# Nanobody side chains at a helical surface of a Motiliproteus dehydrogenase

The starting design was a 113-residue nanobody placed against helices of a Motiliproteus dehydrogenase, possibly a single domain of that protein. All structures and binding effects came from computational prediction, not laboratory testing.

Target: MSQTPAIRTQLLQLFQQSVQALKATGSDEAVEIIEQRFEQVFDAIDQEQEYKHLAQDVLSSLITMHPNLTPMIPRQLLWQLGGSCLHFLSDEEIDQFSREEELH

Starting nanobody: QVQLQESGGGLVQPGGSLRLSCAASGTDFSMTPMGWYRQAPGKERELVASISVSGSAKYAESVEGRFTISRDNVKNTLYLQMNSLKPEDTAMYYCRDRFQGSWGQGTQVTVSS

This is the structural model for those sequences.
């Protein structure tokens, strides 16, 4: 099964939660920046292009620049995107996700 | 889920104006970027105008200066003011929640003498 619809839904939810949080602090510039970054990912999905590297960069940037938003990021999303996102998972989480994928 | 309903299309003479509306429900409208797209017969659907969460607008080169996108976050409505219409603007116009990926059913704009 394709992971892309579930990933899109999680990215959209993360975007909307991030916008809500950033608007509460009055930072319109921060909202515009994250919107542009998410837009690149959604455009790649729409064009049926590789998007996971872009999404990894967006999540890494979000965690670095807005660490208070880190709890909003689903752990499953970090696993599914892989790459640099795996740096934000604990060893136990990686072991658990790995075991779940090996089950038949 | 997300529902988008366009209105305001019709038949208009070259040089005329129309204002399209898109009523949105089932989404947090104030937290989503929106866009107007169009599809002429035999052509691919193309982005005409987009508007960010903060209200920043972007336009296709072919409509810049003639079309104005706007949003009303109180009424959950997206607008497209189309001025100086040309026969080349004839198309089905669609409202889209750009990140969710939802499309409206479309409203026909026909520019003809």
């Amino acid at each position: 099964m394709s992971q892309t619809p579930a990933i899109r839904t999680q990215l959209l939810q993360l975007f909307q939660q991030s916008v809500q949080a950033l608007k509460a602090t009055g930072s319109d510039e921060a909202v515009e920046i994250i919107e542009q970054r998410f837009e690149q990912v959604f455009d790649a999905i729409d064009q049926e292009q590789e998007y996971k590297h872009l999404a990894q960069d967006v999540l890494s940037s979000l965690i670095t620049m807005h660490p208070n938003l880190t709890p909003m990021i689903p752990r499953q999303l970090l696993w599914q995107l892989g790459g640099s996102c795996l740096h934000f998972l604990s060893d136990e989480e990686i072991d658990q996700f790995s075991r779940e994928e090996e089950l038949h | 889920q997300v529902q988008l309903q366009e209105s305001g299309g019709g038949l208009v003479q070259p040089g005329g104006s129309l204002r399209l509306s898109c009523a949105a429900s089932g989404t947090d409208f104030s937290m989503t970027p929106m866009g107007w797209y169009r599809q002429a017969p035999g052509k691919e659907r193309e982005l005409v105008a987009s508007i960010s969460v903060s209200g920043s607008a972007k336009y296709a080169e072919s409509v810049e200066g003639r079309f104005t996108i706007s949003r009303d976050n109180v009424k959950n409505t997206l607008y497209l003011q189309m001025n100086s219409l040309k026969p080349e603007d004839t198309a089905m116009y669609y409202c889209r929640d750009r990140f969710q990926g939802s499309w409206g059913q479309g409203t026909q704009v026909t520019v003809s003498s």

Numbering is sequential along each chain, without an antibody scheme. In the binder's CDR1, Met31 lay across target Gln16, Val19, Gln20 and Lys23, while Pro33 rested on target Phe15 and Glu35. In CDR2, Val53 met target Phe15, Val31 and Glu35, and Ser52, Ser54 and Ser56 hydrogen-bonded to target Glu32. In CDR3, Phe99 sat among target Phe15, Glu35, Phe38, Glu39 and Phe42, and Arg96 and Arg98 formed salt bridges.

Each candidate was built from and compared with the parent sequence, the best design up to that point.

## 1. M31A and G101N

At first pass, M31A with G101N seemed to help predicted binding, and this candidate became the parent sequence. Ala31 kept methionine's contacts except target Lys23, while Asn101 in CDR3 grazed target Asp46. Binder Asp28 and Ser30 gained hydrogen bonds to target Gln20, suggesting that a smaller residue let CDR1 settle closer. Binder Arg96 lost both its salt bridge and its unfavorable proximity to target Arg8. Neither replacement was tested alone.

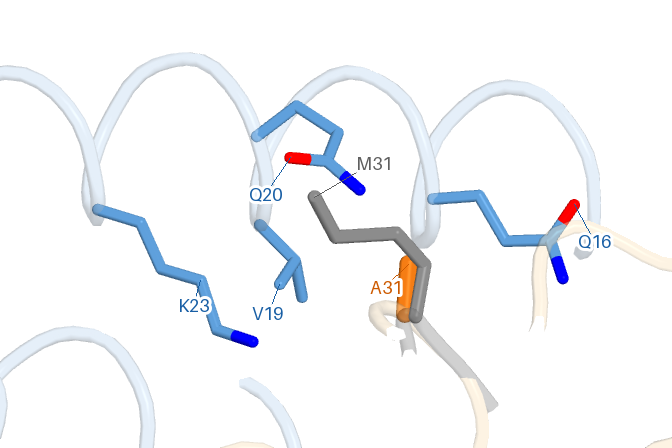
M31A beside target Gln16, Val19, Gln20 and Lys23, with the old side chain gray, the new one orange and target residues blue. Only one of the repeated predictions is pictured each time, with dashes for its possible hydrogen bonds; a bond that most other predictions lack is treated as absent in the text.

## 2. D28S and S30G

Once D28S and S30G were made, the modelled interaction was undermined. Ser28 hydrogen-bonded to target Gln16 instead of Gln20, and Gly30 lost serine's bonds to target Gln20 and Lys23. Glycine's flexibility may have loosened CDR1.

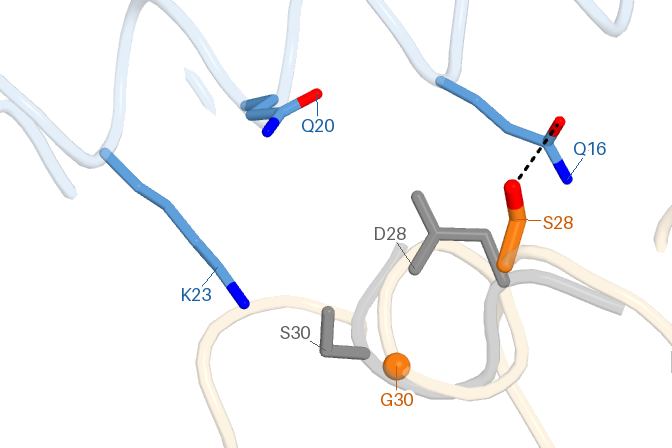
S30G and D28S with target Gln16, Gln20 and Lys23.

## 3. S52Y and V53A

With S52Y and V53A, the binder was predicted to underperform the parent sequence badly. Tyr52 traded the hydrogen bond to target Glu32 for one to Glu39. Ala53 kept its backbone bonds but no longer reached target Phe15, Val19 or Val31, probably leaving that nonpolar patch underfilled.

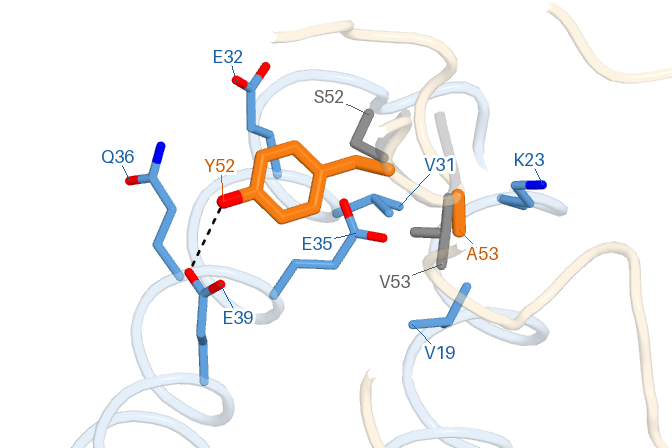
V53A and S52Y with target Val19, Lys23, Val31, Glu32, Glu35 and Glu39.

## 4. D28Q and S54K

The D28Q and S54K set stood far below the parent sequence in the prediction. Gln28 retained the bond to target Gln20. Ser54 had touched the target's own Asp28 and hydrogen-bonded to its Glu32, whereas Lys54 only skimmed target Glu32 and Glu35. Despite its complementary charge, the lysine formed no salt bridge.

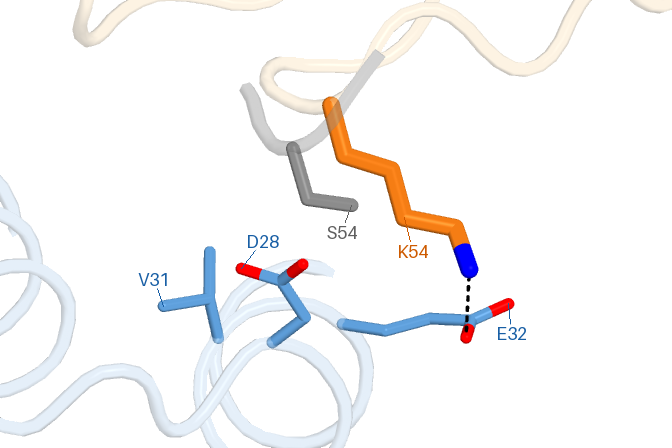
S54K with target Asp28, Val31 and Glu32.

## 5. D28F, V53S and F99Y

D28F, V53S and F99Y seemed to hurt predicted binding severely. Phe28 leaned on target Gln20 without hydrogen bonding. Ser53 exchanged valine's nonpolar contacts for a bond to target Glu35, and Tyr99 lost target Phe15, Glu35 and Phe38. Both new hydroxyls may have suited the hydrophobic surface poorly.

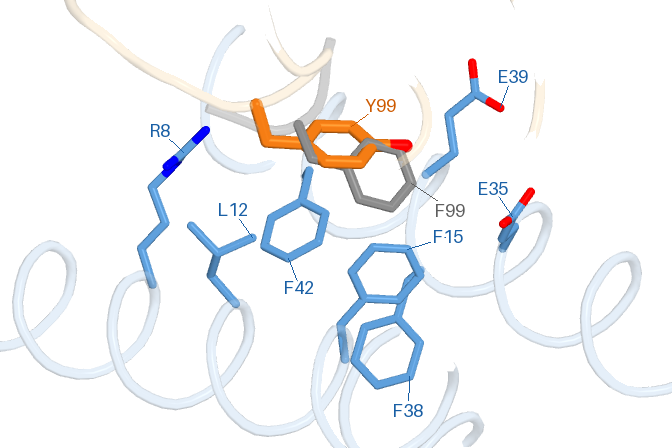
F99Y with target Arg8, Leu12, Phe15, Phe38 and Phe42.

## 6. A31Q and P33Y

After A31Q and P33Y, the computed interaction was greatly weakened. No reliable binding arrangement emerged, so the new contacts were unknown. Both replacements added bulk where compact CDR1 residues had lain against target Phe15, Gln16 and Val19, making crowding plausible.

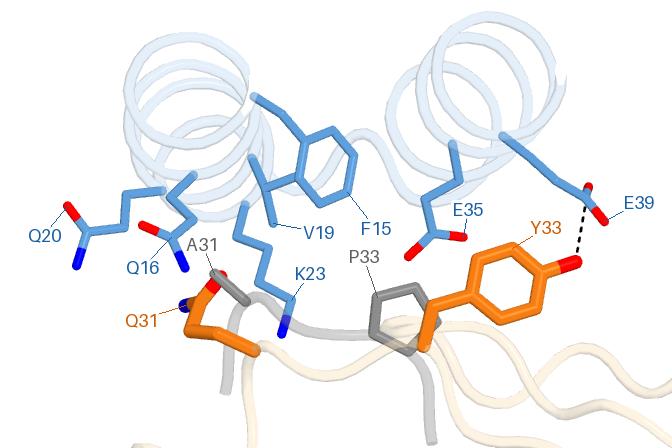
A31Q and P33Y with target Phe15, Gln16, Val19, Gln20 and Glu35.

## 7. T32V and F99W

Assessed with T32V and F99W, the binder fell far short of the parent sequence in predicted binding. Val32 brushed target Gln16 as threonine had, and Trp99 kept all of phenylalanine's partners. Binder Ala31 and Pro33, however, lost target Gln16 and Phe15, respectively. The larger ring may have displaced CDR1, although the contacts did not explain so large a decline.

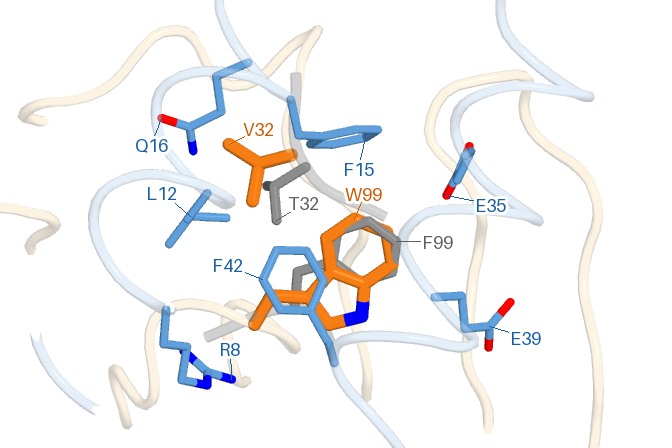
F99W and T32V with target Leu12, Phe15, Gln16, Glu39 and Phe42.

## 8. D28Y, S56K and F99M

The set D28Y, S56K and F99M roughly matched the parent sequence in the prediction and was not retained. Tyr28 and Lys56 gave up hydrogen bonds, resting against target Gln16 and Glu32, respectively. Met99 lost target Leu12 and Phe38 but kept Phe15 and Phe42. A flexible hydrophobic chain could apparently stand in for the ring in this combination.

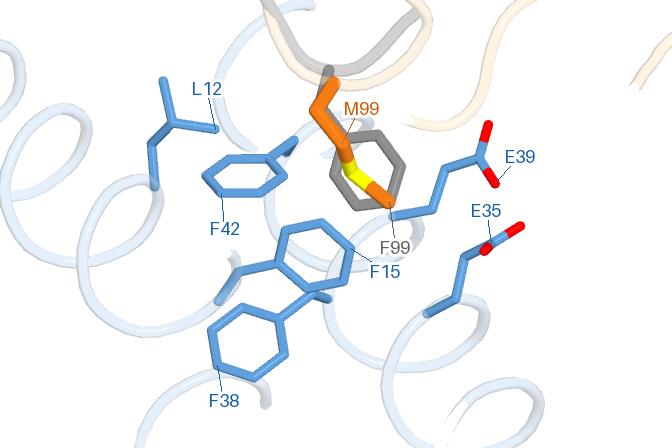
F99M with target Leu12, Phe15, Phe38 and Phe42.

## 9. D28N and S30Y

D28N with S30Y appeared about neutral for predicted binding, and the parent sequence stayed. Asn28 lost the bond to target Gln20. Tyr30 preserved serine's bonds to target Gln20 and Lys23 and added packing against Gln20, which may have compensated.

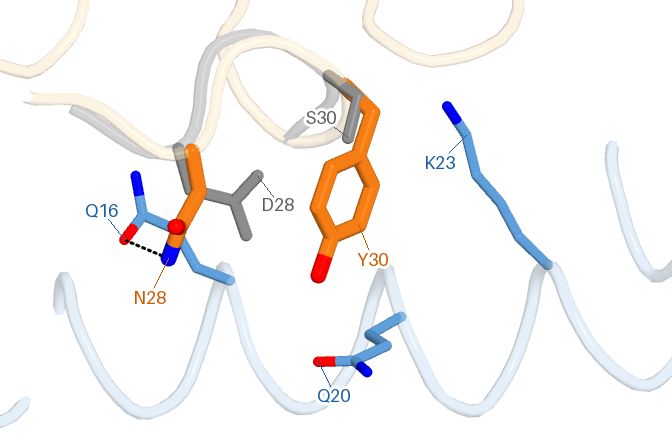
S30Y and D28N with target Gln16, Gln20 and Lys23.

## 10. V53R, F99Q and Q100W

Once V53R, F99Q and Q100W were introduced, the modelled interaction was severely undermined. The binder could not be placed with confidence. Charged or polar groups replaced both hydrophobic residues flanking target Phe15, a likely cost. The effect of tryptophan, where Gln100 had touched target Leu12, was unresolved.

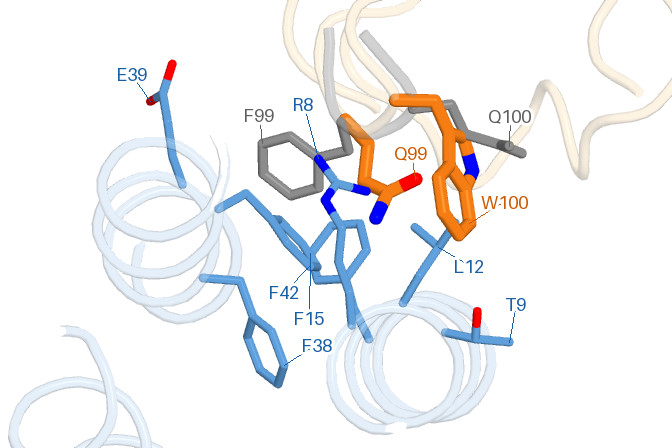
F99Q and Q100W laid onto the parent's pose, with target Arg8, Leu12, Phe15, Phe38 and Phe42.

## 11. D28G, S52I and S56V

Carrying D28G, S52I and S56V, the binder was predicted to underperform the parent sequence by a wide margin. Gly28 lost the bond to target Gln20. Ile52 lay against target Glu32 and Glu35, but neither it nor Val56 could hydrogen-bond to Glu32 as the serines had. That carboxylate probably favored polar neighbors.

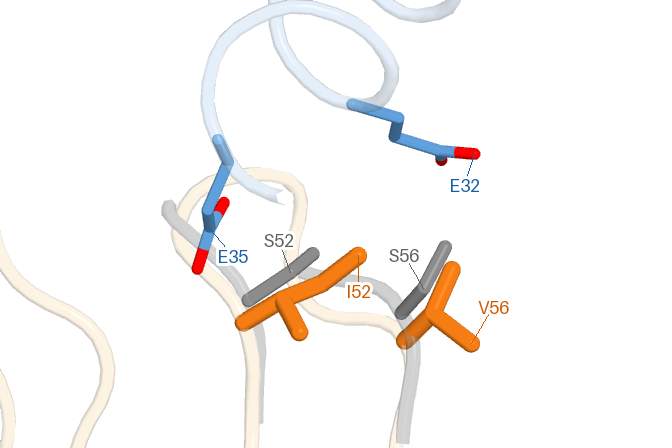
S52I and S56V with target Glu32 and Glu35.

## 12. D28L, V53I and S56G

The computed standing of D28L, V53I and S56G was far below the parent sequence. Leu28 touched target Gln20 without a hydrogen bond, and Gly56 lost hold of target Glu32. Ile53 gained packing with target Glu35 but lost Val19 and the backbone bond to Lys23, hinting that even an extra methyl group altered the fit.

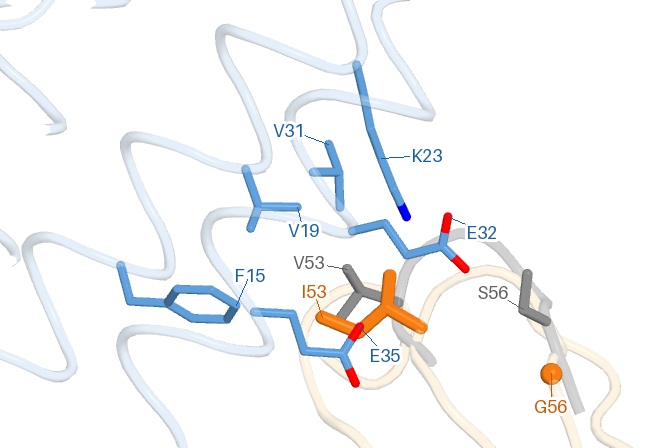
V53I and S56G with target Phe15, Val19, Lys23, Val31, Glu32 and Glu35.

## 13. A31Y and P33F

A31Y and P33F seemed to harm predicted binding greatly. As in candidate 6, the modelled placement was uncertain. Aromatic rings could in principle complement target Phe15 and Val19, but CDR1 probably lay too close to accommodate them.

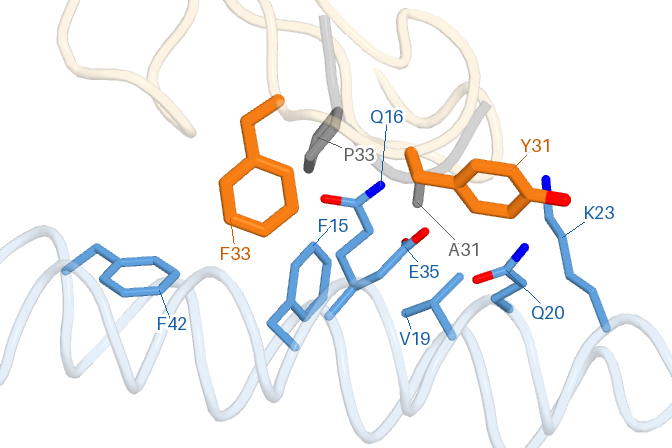
A31Y and P33F with target Phe15, Gln16, Val19, Gln20 and Glu35.

## 14. D28S, F99K and N101T

With D28S, F99K and N101T in place, the predicted interaction deteriorated sharply. No dependable pose was obtained. Lysine would have carried a charge into the aromatic site formed by target Phe15, Phe38 and Phe42, a plausible but unisolated cause.

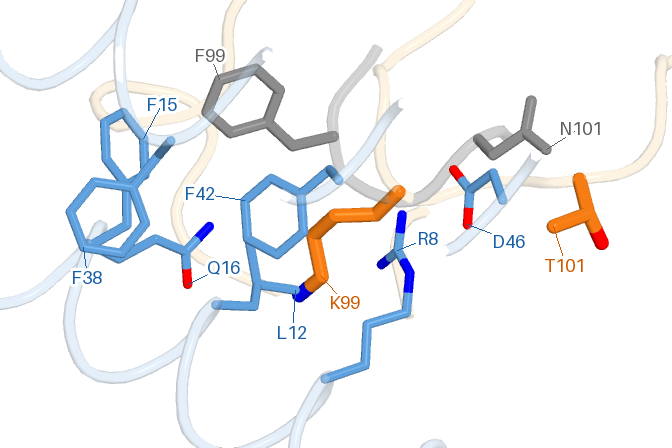
F99K and N101T laid onto the parent's pose, with target Phe15, Phe38, Phe42 and Asp46.

## 15. D28N and R98F

Assessed with D28N and R98F, the binder underperformed the parent sequence in the prediction. Asn28 again lost the bond to target Gln20. Phe98 forfeited arginine's salt bridge with target Glu39 and found no lasting partner. Since D28N also appeared in neutral candidate 9, the missing charge was the likelier cause.

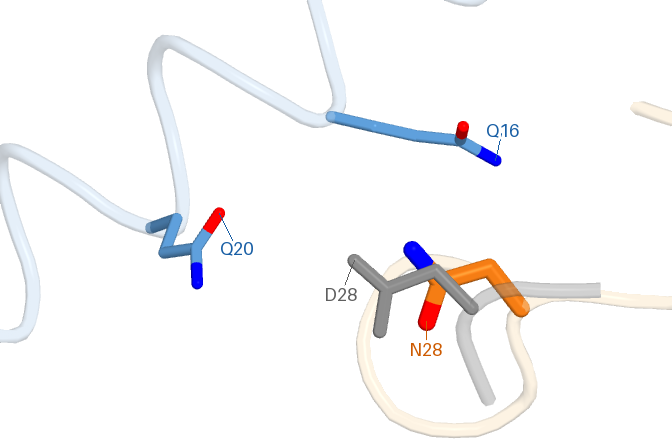
D28N with target Gln16 and Gln20.

## 16. T27F and F99L

The pair T27F and F99L ranked far behind the parent sequence in predicted binding. Phe27 lost threonine's light touch on target Gln16. Leu99 kept target Leu12, Phe15 and Phe42 but lost Glu35, Phe38 and Glu39. Its branched chain may have spanned the site less well than phenylalanine or methionine.

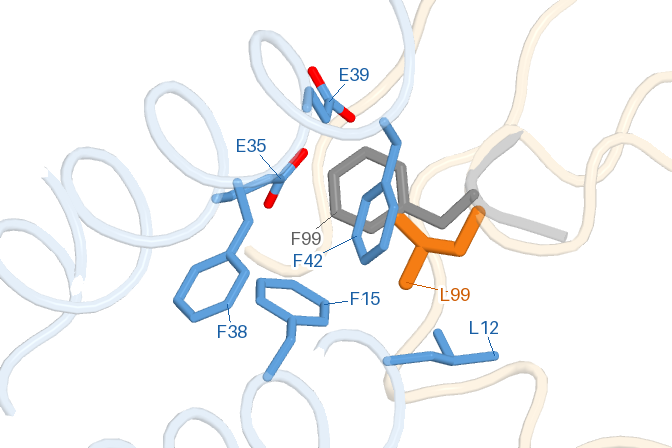
F99L with target Leu12, Phe15, Glu35, Phe38, Glu39 and Phe42.

## 17. D28I, T32S and S52T

D28I, T32S and S52T seemed to help predicted binding, and this candidate became the parent sequence. Ile28 exchanged a hydrogen bond for packing against target Gln16 and Gln20. Ser32 and the binder's Ala31 backbone gained bonds to target Gln16, as did binder Asn101 to target Asp46. Thr52 kept serine's bond to target Glu32 while adding packing against Glu32 and Glu35. Together these gains apparently outweighed the side-chain bonds lost by binder Ser30 and Ser54.

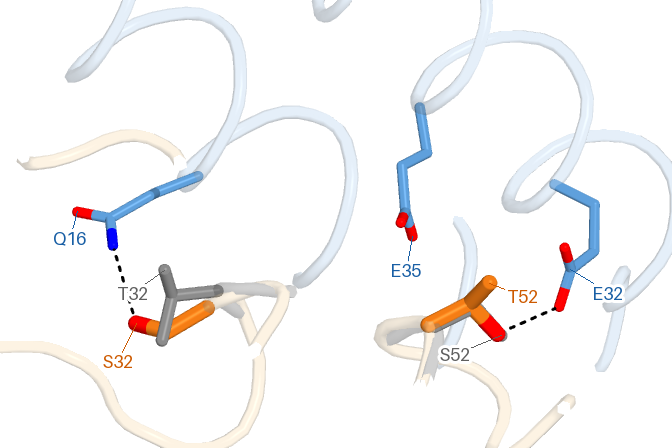
S52T and T32S with target Gln16, Glu32 and Glu35.

## 18. I28N, P33L and S56K

Once I28N, P33L and S56K were made, the modelled interaction was greatly undermined. The binder had no trustworthy placement. Asn28 and Lys56 had each appeared in neutral candidates, so suspicion fell on removing the compact, rigid proline beside target Phe15 and Glu35.

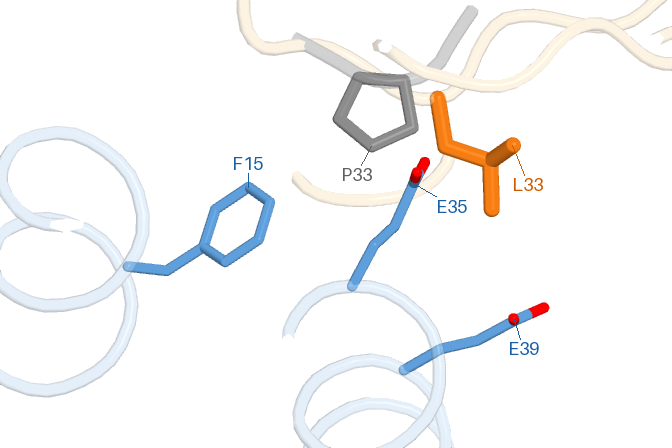
P33L with target Phe15, Glu35 and Glu39.

## Final design and target preferences

Candidate 17 was best overall and was predicted to bind far better than the starting design. It carried D28I, M31A, T32S, S52T and G101N.

Final nanobody: QVQLQESGGGLVQPGGSLRLSCAASGTIFSASPMGWYRQAPGKERELVASITVSGSAKYAESVEGRFTISRDNVKNTLYLQMNSLKPEDTAMYYCRDRFQNSWGQGTQVTVSS

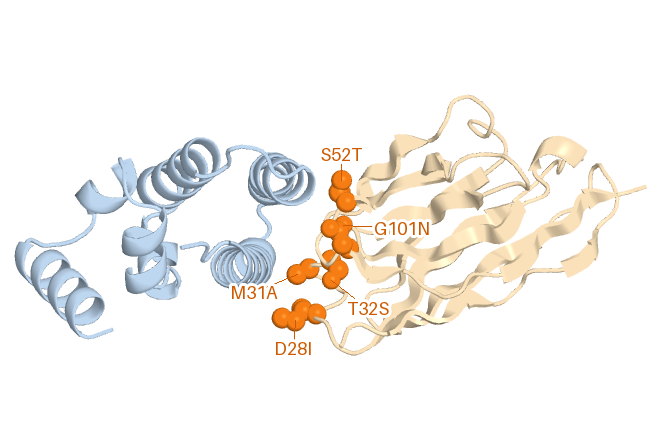
The final complex, with the target pale blue, the binder pale orange and side chains differing from the start shown as orange spheres.

The predictions favored a closely fitted hydrophobic core around target Phe15, supplied by binder Pro33, Val53 and Phe99. Methionine was tolerated at position 99 in one combination, whereas every candidate altering position 33 or 53 fared much worse.

Around that core, they favored small binder residues at 31 and 32 and isoleucine at 28 near target Gln16. Small hydroxyl-bearing residues at binder positions 52, 54 and 56 suited target Glu32, while binder Arg98 paired with target Glu35 and Glu39, and Asn101 with target Asp46.

Because replacements came in groups, these preferences remained inferences. The predictions argued against enlarging binder positions 31 and 33 together, putting polar or charged groups at 53 or 99, and removing the hydroxyl at 52 or the charge at 98.